# Editing an antibody against ribonuclease VapC

The surface that this antibody Fv covers on ribonuclease VapC, from Spirochaetales, combines helices, strands and loops. Acidic and basic side chains lie close together there, next to hydrophobic groups and exposed backbone. All structures and binding outcomes described here come from prediction, and none has been measured.

Target sequence: MEYLCDTNVVGELMRREPDPRLLQWFRTMDRVFISVITVEETLFGLRRKGLVHKEAWFRRFLLGAAEVVPVDGETAAWAGERRGEHAAAGMTRTQADALIAACAWRRGLVVATRNVRDFEGYGLPVFNPFDQR

Starting design: VH: EVQLQESGPSLVKPSQTLSLTCSVTGDSVTNYSWSWIRKFPGNKLEYMGYISYFGIPLYHPSLKSRISITRDTSKNQYYLQLNSVTTEDTATYYCASRSRPVWGAGTTVTVSS VL: DIVLTQSPATLSVTPGDSVSLSCRASQSIYKNLHWYQQKSHESPRLLIKYASERASGIPSRFSGSGSGTDFTLSINSVETEDFGMYFCQQNYGRIWTFGGGTKLEIK

Here is the predicted structure of the unmutated complex.
Amino acid sequence: MEYLCDTNVVGELMRREPDPRLLQWFRTMDRVFISVITVEETLFGLRRKGLVHKEAWFRRFLLGAAEVVPVDGETAAWAGERRGEHAAAGMTRTQADALIAACAWRRGLVVATRNVRDFEGYGLPVFNPFDQR
Amino acid sequence: EVQLQESGPSLVKPSQTLSLTCSVTGDSVTNYSWSWIRKFPGNKLEYMGYISYFGIPLYHPSLKSRISITRDTSKNQYYLQLNSVTTEDTATYYCASRSRPVWGAGTTVTVSS
Amino acid sequence: DIVLTQSPATLSVTPGDSVSLSCRASQSIYKNLHWYQQKSHESPRLLIKYASERASGIPSRFSGSGSGTDFTLSINSVETEDFGMYFCQQNYGRIWTFGGGTKLEIK
Repeated sequence: MEYLCDTNVVGELMRREPDPRLLQWFRTMDRVFISVITVEETLFGLRRKGLVHKEAWFRRFLLGAAEVVPVDGETAAWAGERRGEHAAAGMTRTQADALIAACAWRRGLVVATRNVRDFEGYGLPVFNPFDQR
Repeated sequence: EVQLQESGPSLVKPSQTLSLTCSVTGDSVTNYSWSWIRKFPGNKLEYMGYISYFGIPLYHPSLKSRISITRDTSKNQYYLQLNSVTTEDTATYYCASRSRPVWGAGTTVTVSS
Repeated sequence: DIVLTQSPATLSVTPGDSVSLSCRASQSIYKNLHWYQQKSHESPRLLIKYASERASGIPSRFSGSGSGTDFTLSINSVETEDFGMYFCQQNYGRIWTFGGGTKLEIK
């Protein structure tokens, strides 16, 4: 099983003392995936707060532990279609979450997230690494 | 700038263990995932396996029973061990990072009596 | 294993010719296909990453295209330093695989 981590899972990994259940799970992985959207969101947040050491950690994470999933035309189209369908059914999804879900769909990955409900309804497997036992 | 250099014996006898070292300079061995790749006579390339960012190895299934990839952070090196070699293991062996990637120069190992 | 099949095995050309090399994957690998050049007694040199992105320092006469299962490396106006072996490589799987290679040689 291979996993695509959402932006909040990546943010937790960068904390001074990350949740030990997340760390235990993460250390069993030989690699994880992240969306190019998560790359943008993470670097935006780190630069806005001037977090130089966390930025250095994140860039090493991109070189070693993570593989980045891009958004091509097919990925973008799927995200738009699903987000539009959810909106028509009364569920507002953010563009970022829809694109992250689309990256997971594109590569056949499990979405790893604390917020399982944010990724329900895409027809994708979803896993919460904070609740595993 | 990351640089890689393979070292080890150029000749190994059948049934022995082939042991190779990759020396990493320009960055820490803990910052990347690291591969071993070999090129046989006749120019066929085989990916042997890697050691991940967290030190977890993954091996090609055909080699899994006799391969070991490890690292030593204090020496800034990672290693290949290949047990029970035969003449079929004669190849040029490369170390490489999994990202970018950066390749070593390669070292030719002959397995012969 | 994801099998990469390169064709032709050998291309014999005159400097100044334009050529195309083919790589086909046994399953979709999206854009996770990379091209290397390897000359005698040298390590592999990355030319194209992710199907179409030239690596740093690679001349513009090299270009790549394709996605899914069919990929092409193009060399416009072959130069004498371009002769050697060319390999495709996939990193869609955790275990990389390589094509059997195309030898580019002088006619």

Binder residues carry H: for the heavy chain or L: for the light chain, and target residues have no prefix. Numbering runs sequentially along each chain and follows no antibody scheme. Each variant is built on the best design so far, called the baseline, and compared with it.

## 1. H:S33G and H:R98F

H:S33 in CDR-H1 only grazes G64, while H:R98 in CDR-H3 forms a salt bridge with E67 and sits near the similarly charged R31. With both replaced, the variant is predicted to bind worse, and the baseline stays.

The model cannot place it reliably. Losing the salt bridge may cost more than relieving the repulsion saves, although glycine could also loosen CDR-H1.

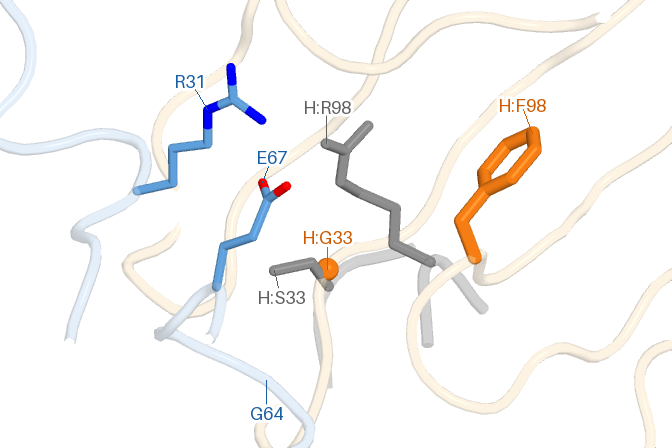
H:R98F and H:S33G near R31, G64 and E67, with old side chains gray, new ones orange and target residues blue. Dashes in these pictures mark polar contacts in a single prediction; some don't hold up in repeat predictions, and the text doesn't count them.

## 2. H:S33R, L:Y92W and L:R94Q

H:S33 lies at the edge of G64. In CDR-L3, L:Y92 rests against R107 and hydrogen-bonds to R31 through its own backbone, while L:R94 touches E2 and pairs with D30, close to R31. This combination comes out behind in the prediction and is dropped.

No dependable pose emerges. The lost charge pairing with D30 and the added bulk elsewhere are both plausible causes.

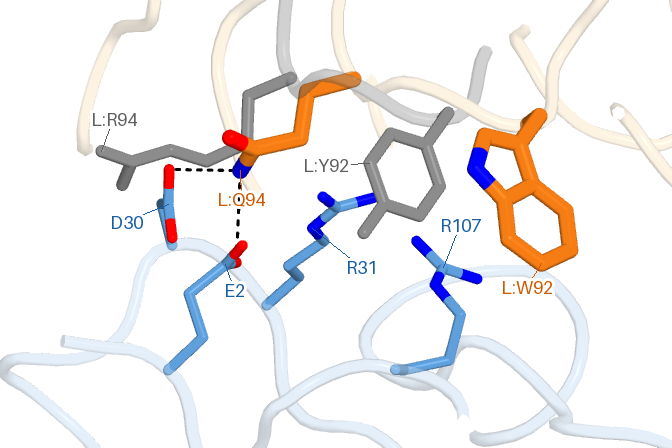
L:R94Q and L:Y92W with E2, D30, R31 and R107.

## 3. H:S99T

H:S99 in CDR-H3 lies against L63 and hydrogen-bonds to its backbone. Threonine keeps the hydroxyl and adds a methyl group. Predicted affinity falls, so serine stays.

The new contacts are uncertain. The branched side chain may fit poorly with the loop as it sits in this baseline.

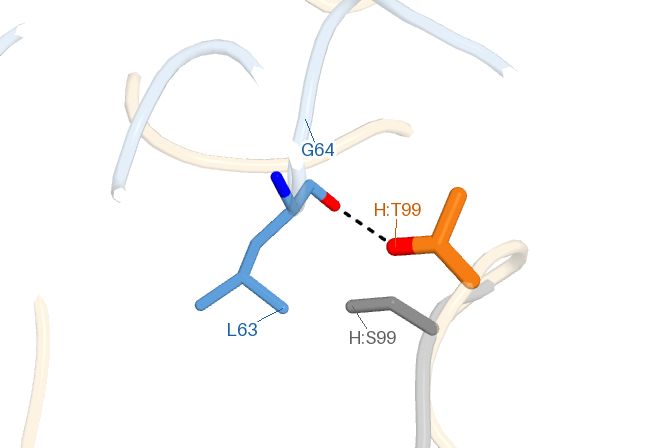
H:S99T beside L63 and G64.

## 4. L:Y92I

Isoleucine replaces the ring of L:Y92, which leans on R107. The edit is predicted to be damaging and is not kept.

The binder has no clear placement. A flat ring probably suits the arginine better than a branched aliphatic group does.

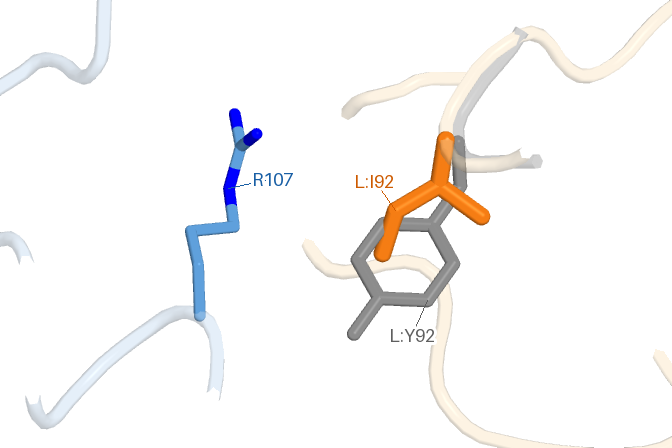
L:Y92I near R107, overlaid on the baseline pose.

## 5. H:N31Q, H:S52Y and L:N32K

H:N31 in CDR-H1 contacts R60, H:S52 in CDR-H2 sits against D30, and L:N32 in CDR-L1 brushes R107. By the model, the variant is less likely to bind, leaving the baseline unchanged.

Its pose is unresolved. Tyrosine might crowd D30, and lysine might repel R107, but neither edit is tested alone.

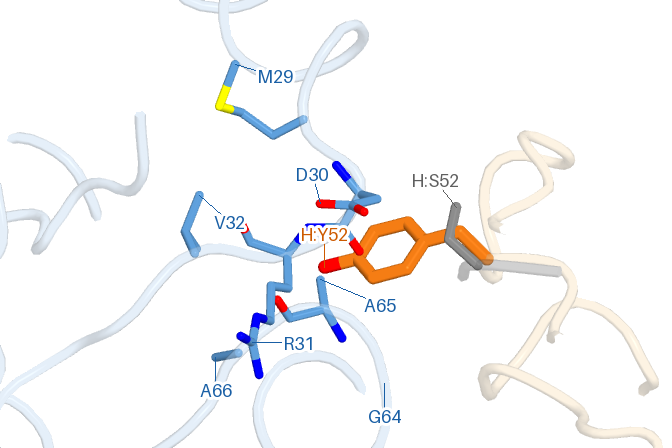
H:S52Y overlaid on the baseline pose, near D30, R31, G64 and A65.

## 6. L:Y92T

This edit puts a small polar side chain where L:Y92 meets R107 and bonds to R31. The variant is predicted to bind worse, and tyrosine remains.

Again there is no trustworthy pose. Threonine and isoleucine both retain the backbone that bonds to R31, so the missing ring or their shared branching is the likelier problem.

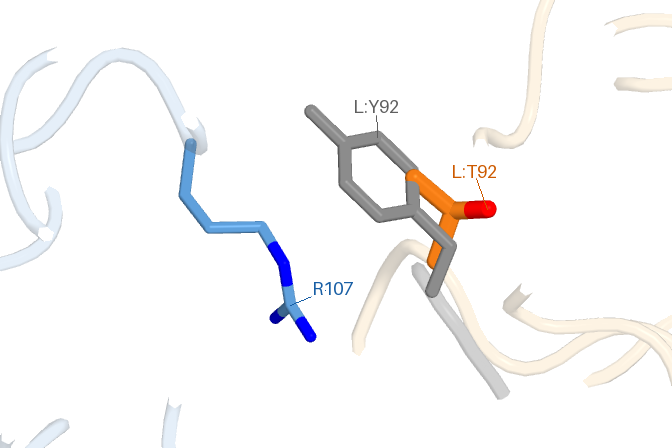
L:Y92T next to R107, superimposed on the baseline pose.

## 7. H:Y32F, H:Y53F and L:N91S

Two tyrosines lose their hydroxyls: H:Y32 in CDR-H1, against L63, and H:Y53 in CDR-H2, over G64 and A65. L:N91 in CDR-L3, in faint contact with R31 and E67, becomes smaller. Predicted affinity rises, and all three edits enter the baseline.

H:F32 only skims L63 and G64, while H:F53 preserves the packing. The backbone of L:S91 hydrogen-bonds to R31, and the backbones of H:N31 and G64 also bond. The loops may be seated better, though no single edit can take the credit.

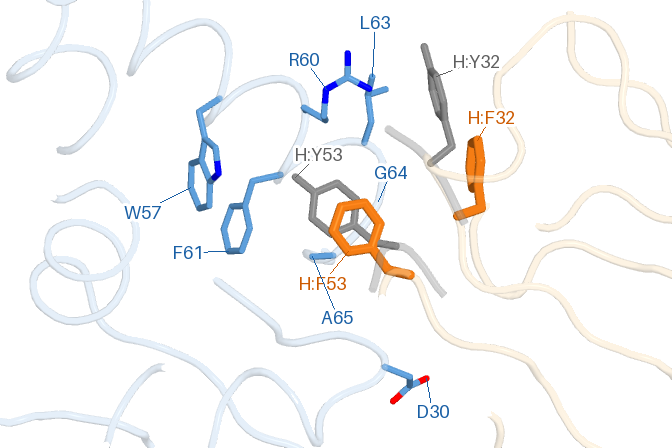
H:Y53F and H:Y32F with D30, R60, L63, G64 and A65.

## 8. H:F32V and H:F53Y

H:F32, lightly touching L63 and G64, shrinks to valine, and H:F53 regains its hydroxyl over G64 and A65. The pair comes out behind in the prediction and is discarded.

H:Y53 packs as before, but H:V32 makes no lasting contact. The hydrogen bonds from H:Y50 to D30 and from L:S91 to R31 disappear, suggesting that the edits disturb the fit beyond their own sites.

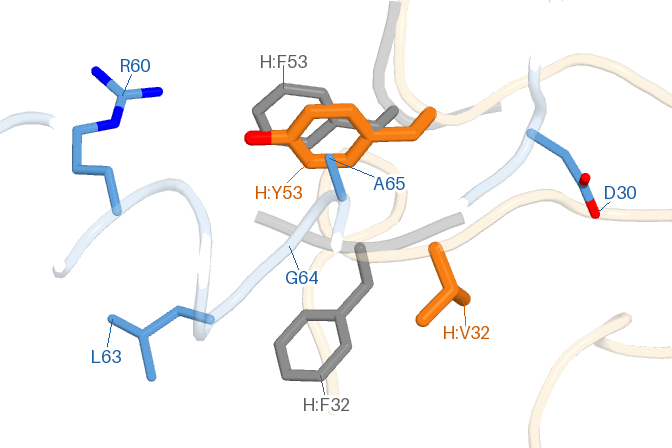
H:F53Y and H:F32V near L63, G64 and A65.

## 9. L:K31Q

L:K31 in CDR-L1 forms a salt bridge with E74 but also presses against the positive R106. With neutral glutamine, the variant is predicted to bind better and becomes the baseline.

L:Q31 still contacts R106, so relief of repulsion probably outweighs the lost bridge. Elsewhere, H:F53 gains packing with F26 and D30, and H:F54 with R27, while the hydrogen bonds from H:N31 to G64 and H:Y50 to D30 are lost.

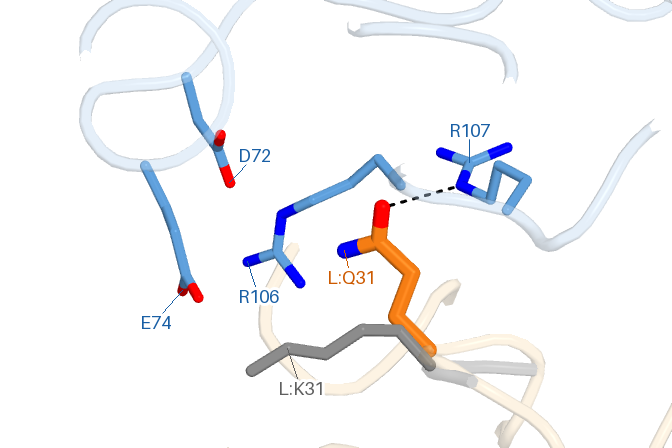
L:K31Q among D72, E74, R106 and R107.

## 10. H:N31D

H:N31 now makes only glancing contact with R60, G64 and A65. Aspartate has a similar shape but a negative charge. Predicted affinity drops, and asparagine is retained.

H:D31 grazes L63 and G64 without pairing with R60. H:Y50 recovers its bond to D30, but H:F53 loses its D30 contact and H:S99 its bond to the G64 backbone. An unpartnered charge may be unsettling the interface.

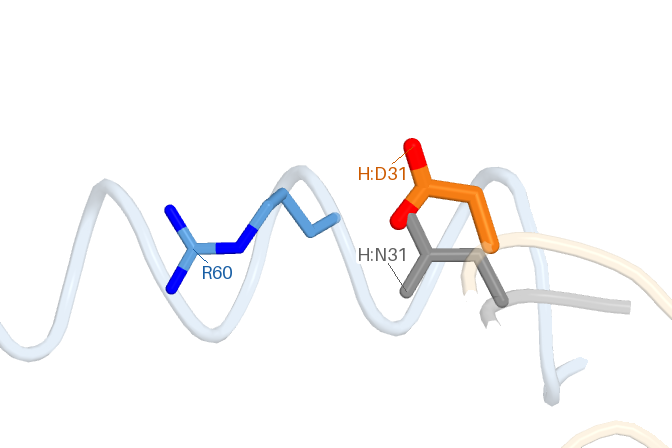
H:N31D beside R60.

## 11. H:S99D

Aspartate replaces H:S99, which hydrogen-bonds to the backbone of G64. The edit is predicted to be severely damaging, and the baseline holds.

No reliable complex is obtained. Aspartate's side chain cannot donate a hydrogen bond to a backbone carbonyl, and nearby E67 probably repels it.

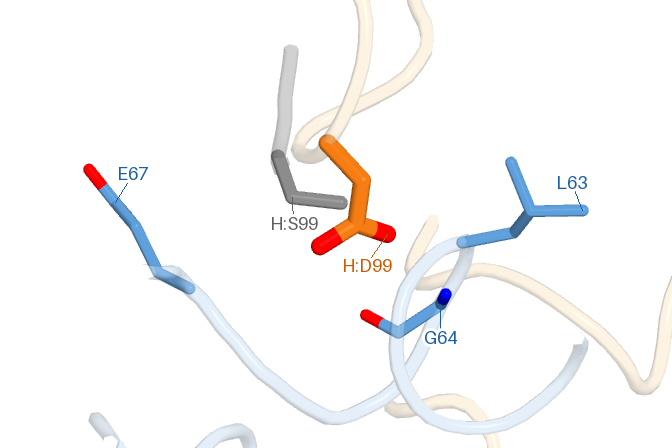
H:S99D with L63, G64 and E67.

## 12. H:F54A

H:F54 in CDR-H2 lies against the helical residues F26 and R27, and alanine removes its ring. The variant comes out ahead in the prediction, so the edit is carried forward.

H:A54 still touches R27. New packing appears between H:S33 and D30, H:F53 and M29, and H:S99 and E67. The ring may have been keeping neighboring residues from settling onto the target.

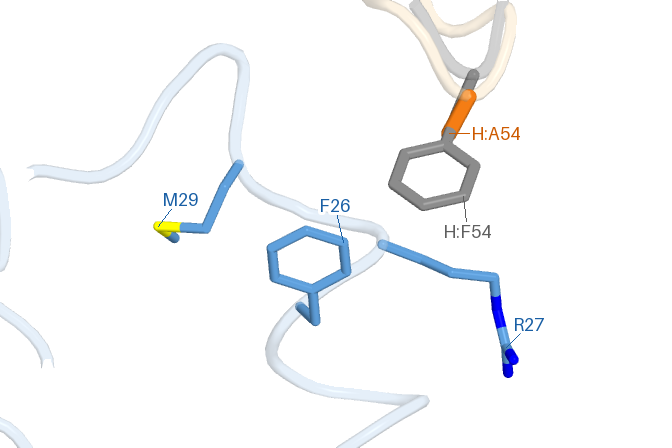
H:F54A near F26, R27 and M29.

## 13. H:F32Y and H:S52D

H:F32, now resting on L63 and G64, gains a hydroxyl, while H:S52, against D30, becomes acidic. The model makes this variant far less likely to bind, and neither edit is kept.

Its contacts cannot be read with confidence. Repulsion between H:D52 and D30 is a natural suspect, though the tyrosine may contribute.

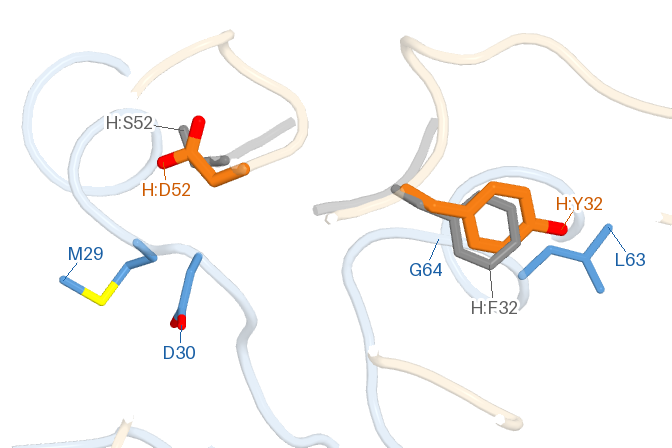
H:F32Y and H:S52D with M29, D30, L63 and G64.

## 14. H:S33Q, H:S99T and L:Y50K

H:S33 hydrogen-bonds to the D30 backbone, and H:S99 bonds to the G64 backbone while touching E67. L:Y50 in CDR-L2 bonds to E67 and lies against R107. Predicted affinity falls steeply, and the variant is set aside.

The model finds no convincing pose. Glutamine may be too long for the space by D30, and lysine brings positive charge toward R107, but the effects cannot be separated.

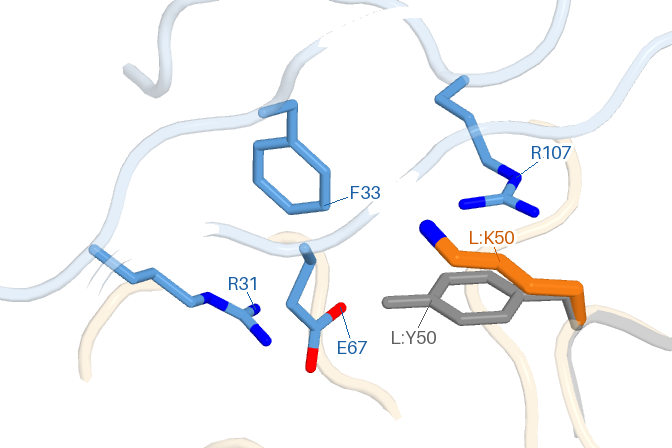
L:Y50K overlaid on the baseline pose, with R31, F33, E67 and R107.

## 15. H:S99T and L:R94K

H:S99, which contacts G64 and E67, gains a methyl group, and L:R94, paired with D30, becomes lysine. Together the edits are predicted to be advantageous, and both join the baseline.

H:T99 keeps the G64 bond and E67 contact and adds packing against R31. L:K94 forms salt bridges with E2 as well as D30. Since H:S99T alone is unfavorable in the starting design, either the lysine compensates for it or the altered interface now accommodates it.

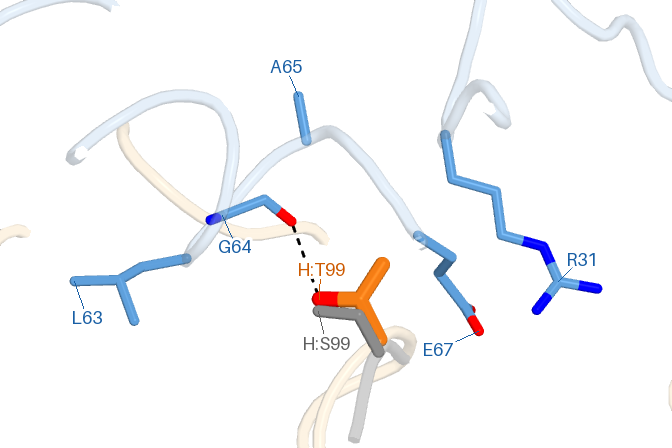
H:S99T among R31, L63, G64, A65 and E67.

## 16. H:Y50R and H:T99K

Positive charges replace H:Y50 in CDR-H2, against D30, and H:T99, which meets R31, G64 and E67. The variant is predicted to bind worse and is not adopted.

H:R50 forms a salt bridge with D30, while H:K99 bonds to the backbones of L62 and A66 and touches L63 and E67. Other hydrogen bonds to D30 and R31 appear, but H:S33 and H:S52 lose their packing against D30, and H:R100 loses its bond to L62. These mixed changes do not clearly explain the result.

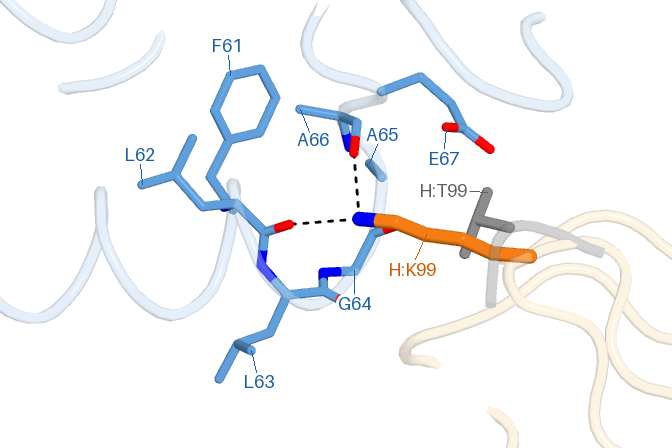
H:T99K along the target segment from F61 to E67.

## 17. H:N31F and H:T99R

H:N31, loosely touching R60, G64 and A65, becomes aromatic, and H:T99, beside R31, G64 and E67, becomes arginine. The edits are predicted to be tolerated, with about no change in binding, so the baseline stands.

H:F31 lies against R60, L63 and G64. H:R99 pairs with E67 and bonds to the backbones of L62, L63, G64 and A66, and L:Q31 gains a bond to R107. However, H:F32 loses its L63 packing and H:R100 its L62 bond, so the new contacts may largely substitute for existing ones.

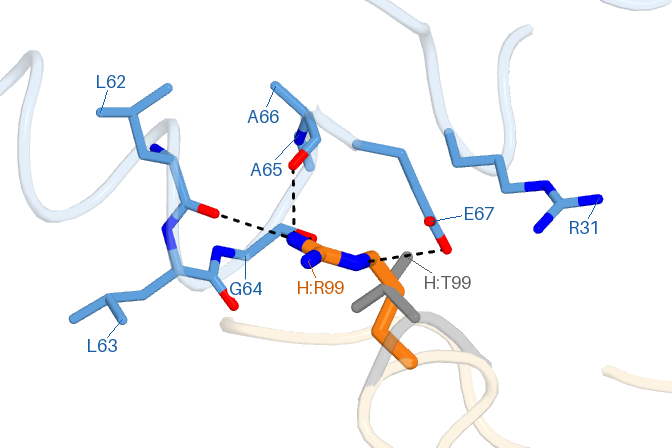
H:T99R with R31 and the segment from L62 to E67.

## The resulting design and what the target wants

Variant 15 is the best overall and is predicted to bind far better than the starting design. It carries H:Y32F, H:Y53F, H:F54A, H:S99T, L:K31Q, L:N91S and L:R94K.

Final design: VH: EVQLQESGPSLVKPSQTLSLTCSVTGDSVTNFSWSWIRKFPGNKLEYMGYISFAGIPLYHPSLKSRISITRDTSKNQYYLQLNSVTTEDTATYYCASRTRPVWGAGTTVTVSS VL: DIVLTQSPATLSVTPGDSVSLSCRASQSIYQNLHWYQQKSHESPRLLIKYASERASGIPSRFSGSGSGTDFTLSINSVETEDFGMYFCQQSYGKIWTFGGGTKLEIK

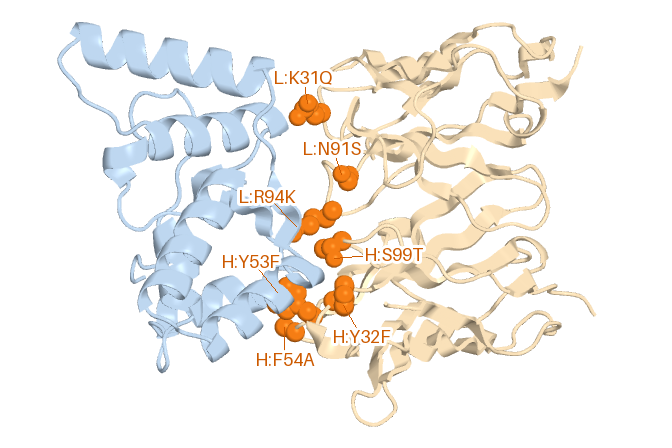
The final complex, with the target pale blue, the binder pale orange and side chains that differ from the start as orange spheres.

The predictions favor a binder that surrounds D30 with small serines at H:33 and H:52, tyrosine at H:50, and positive partners in H:R98 and L:K94, the latter also reaching E2. Nearby, they favor phenylalanine at H:32, over L63 and G64, and at H:53, against F26, M29 and A65, with a small residue at H:54.

The exposed backbone from L62 to A66 suits hydrogen-bond donors, supplied by H:T99 and H:R100, although threonine's value depends on its context. Around R106 and R107, the preferred design uses the rings of L:Y30 and L:Y50, neutral amides at L:31 and L:32, and a salt bridge from L:E53. L:S91 holds R31 through its own backbone.

The predictions argue against aspartate at H:31 or H:99 and, at least in the starting design, against isoleucine or threonine at L:92. Combined edits suggest, less firmly, avoiding bulk at H:33, bulk or negative charge at H:52, and lysine near R107. Added contacts do not by themselves raise predicted affinity, so each edit is best judged by what happens across the whole interface.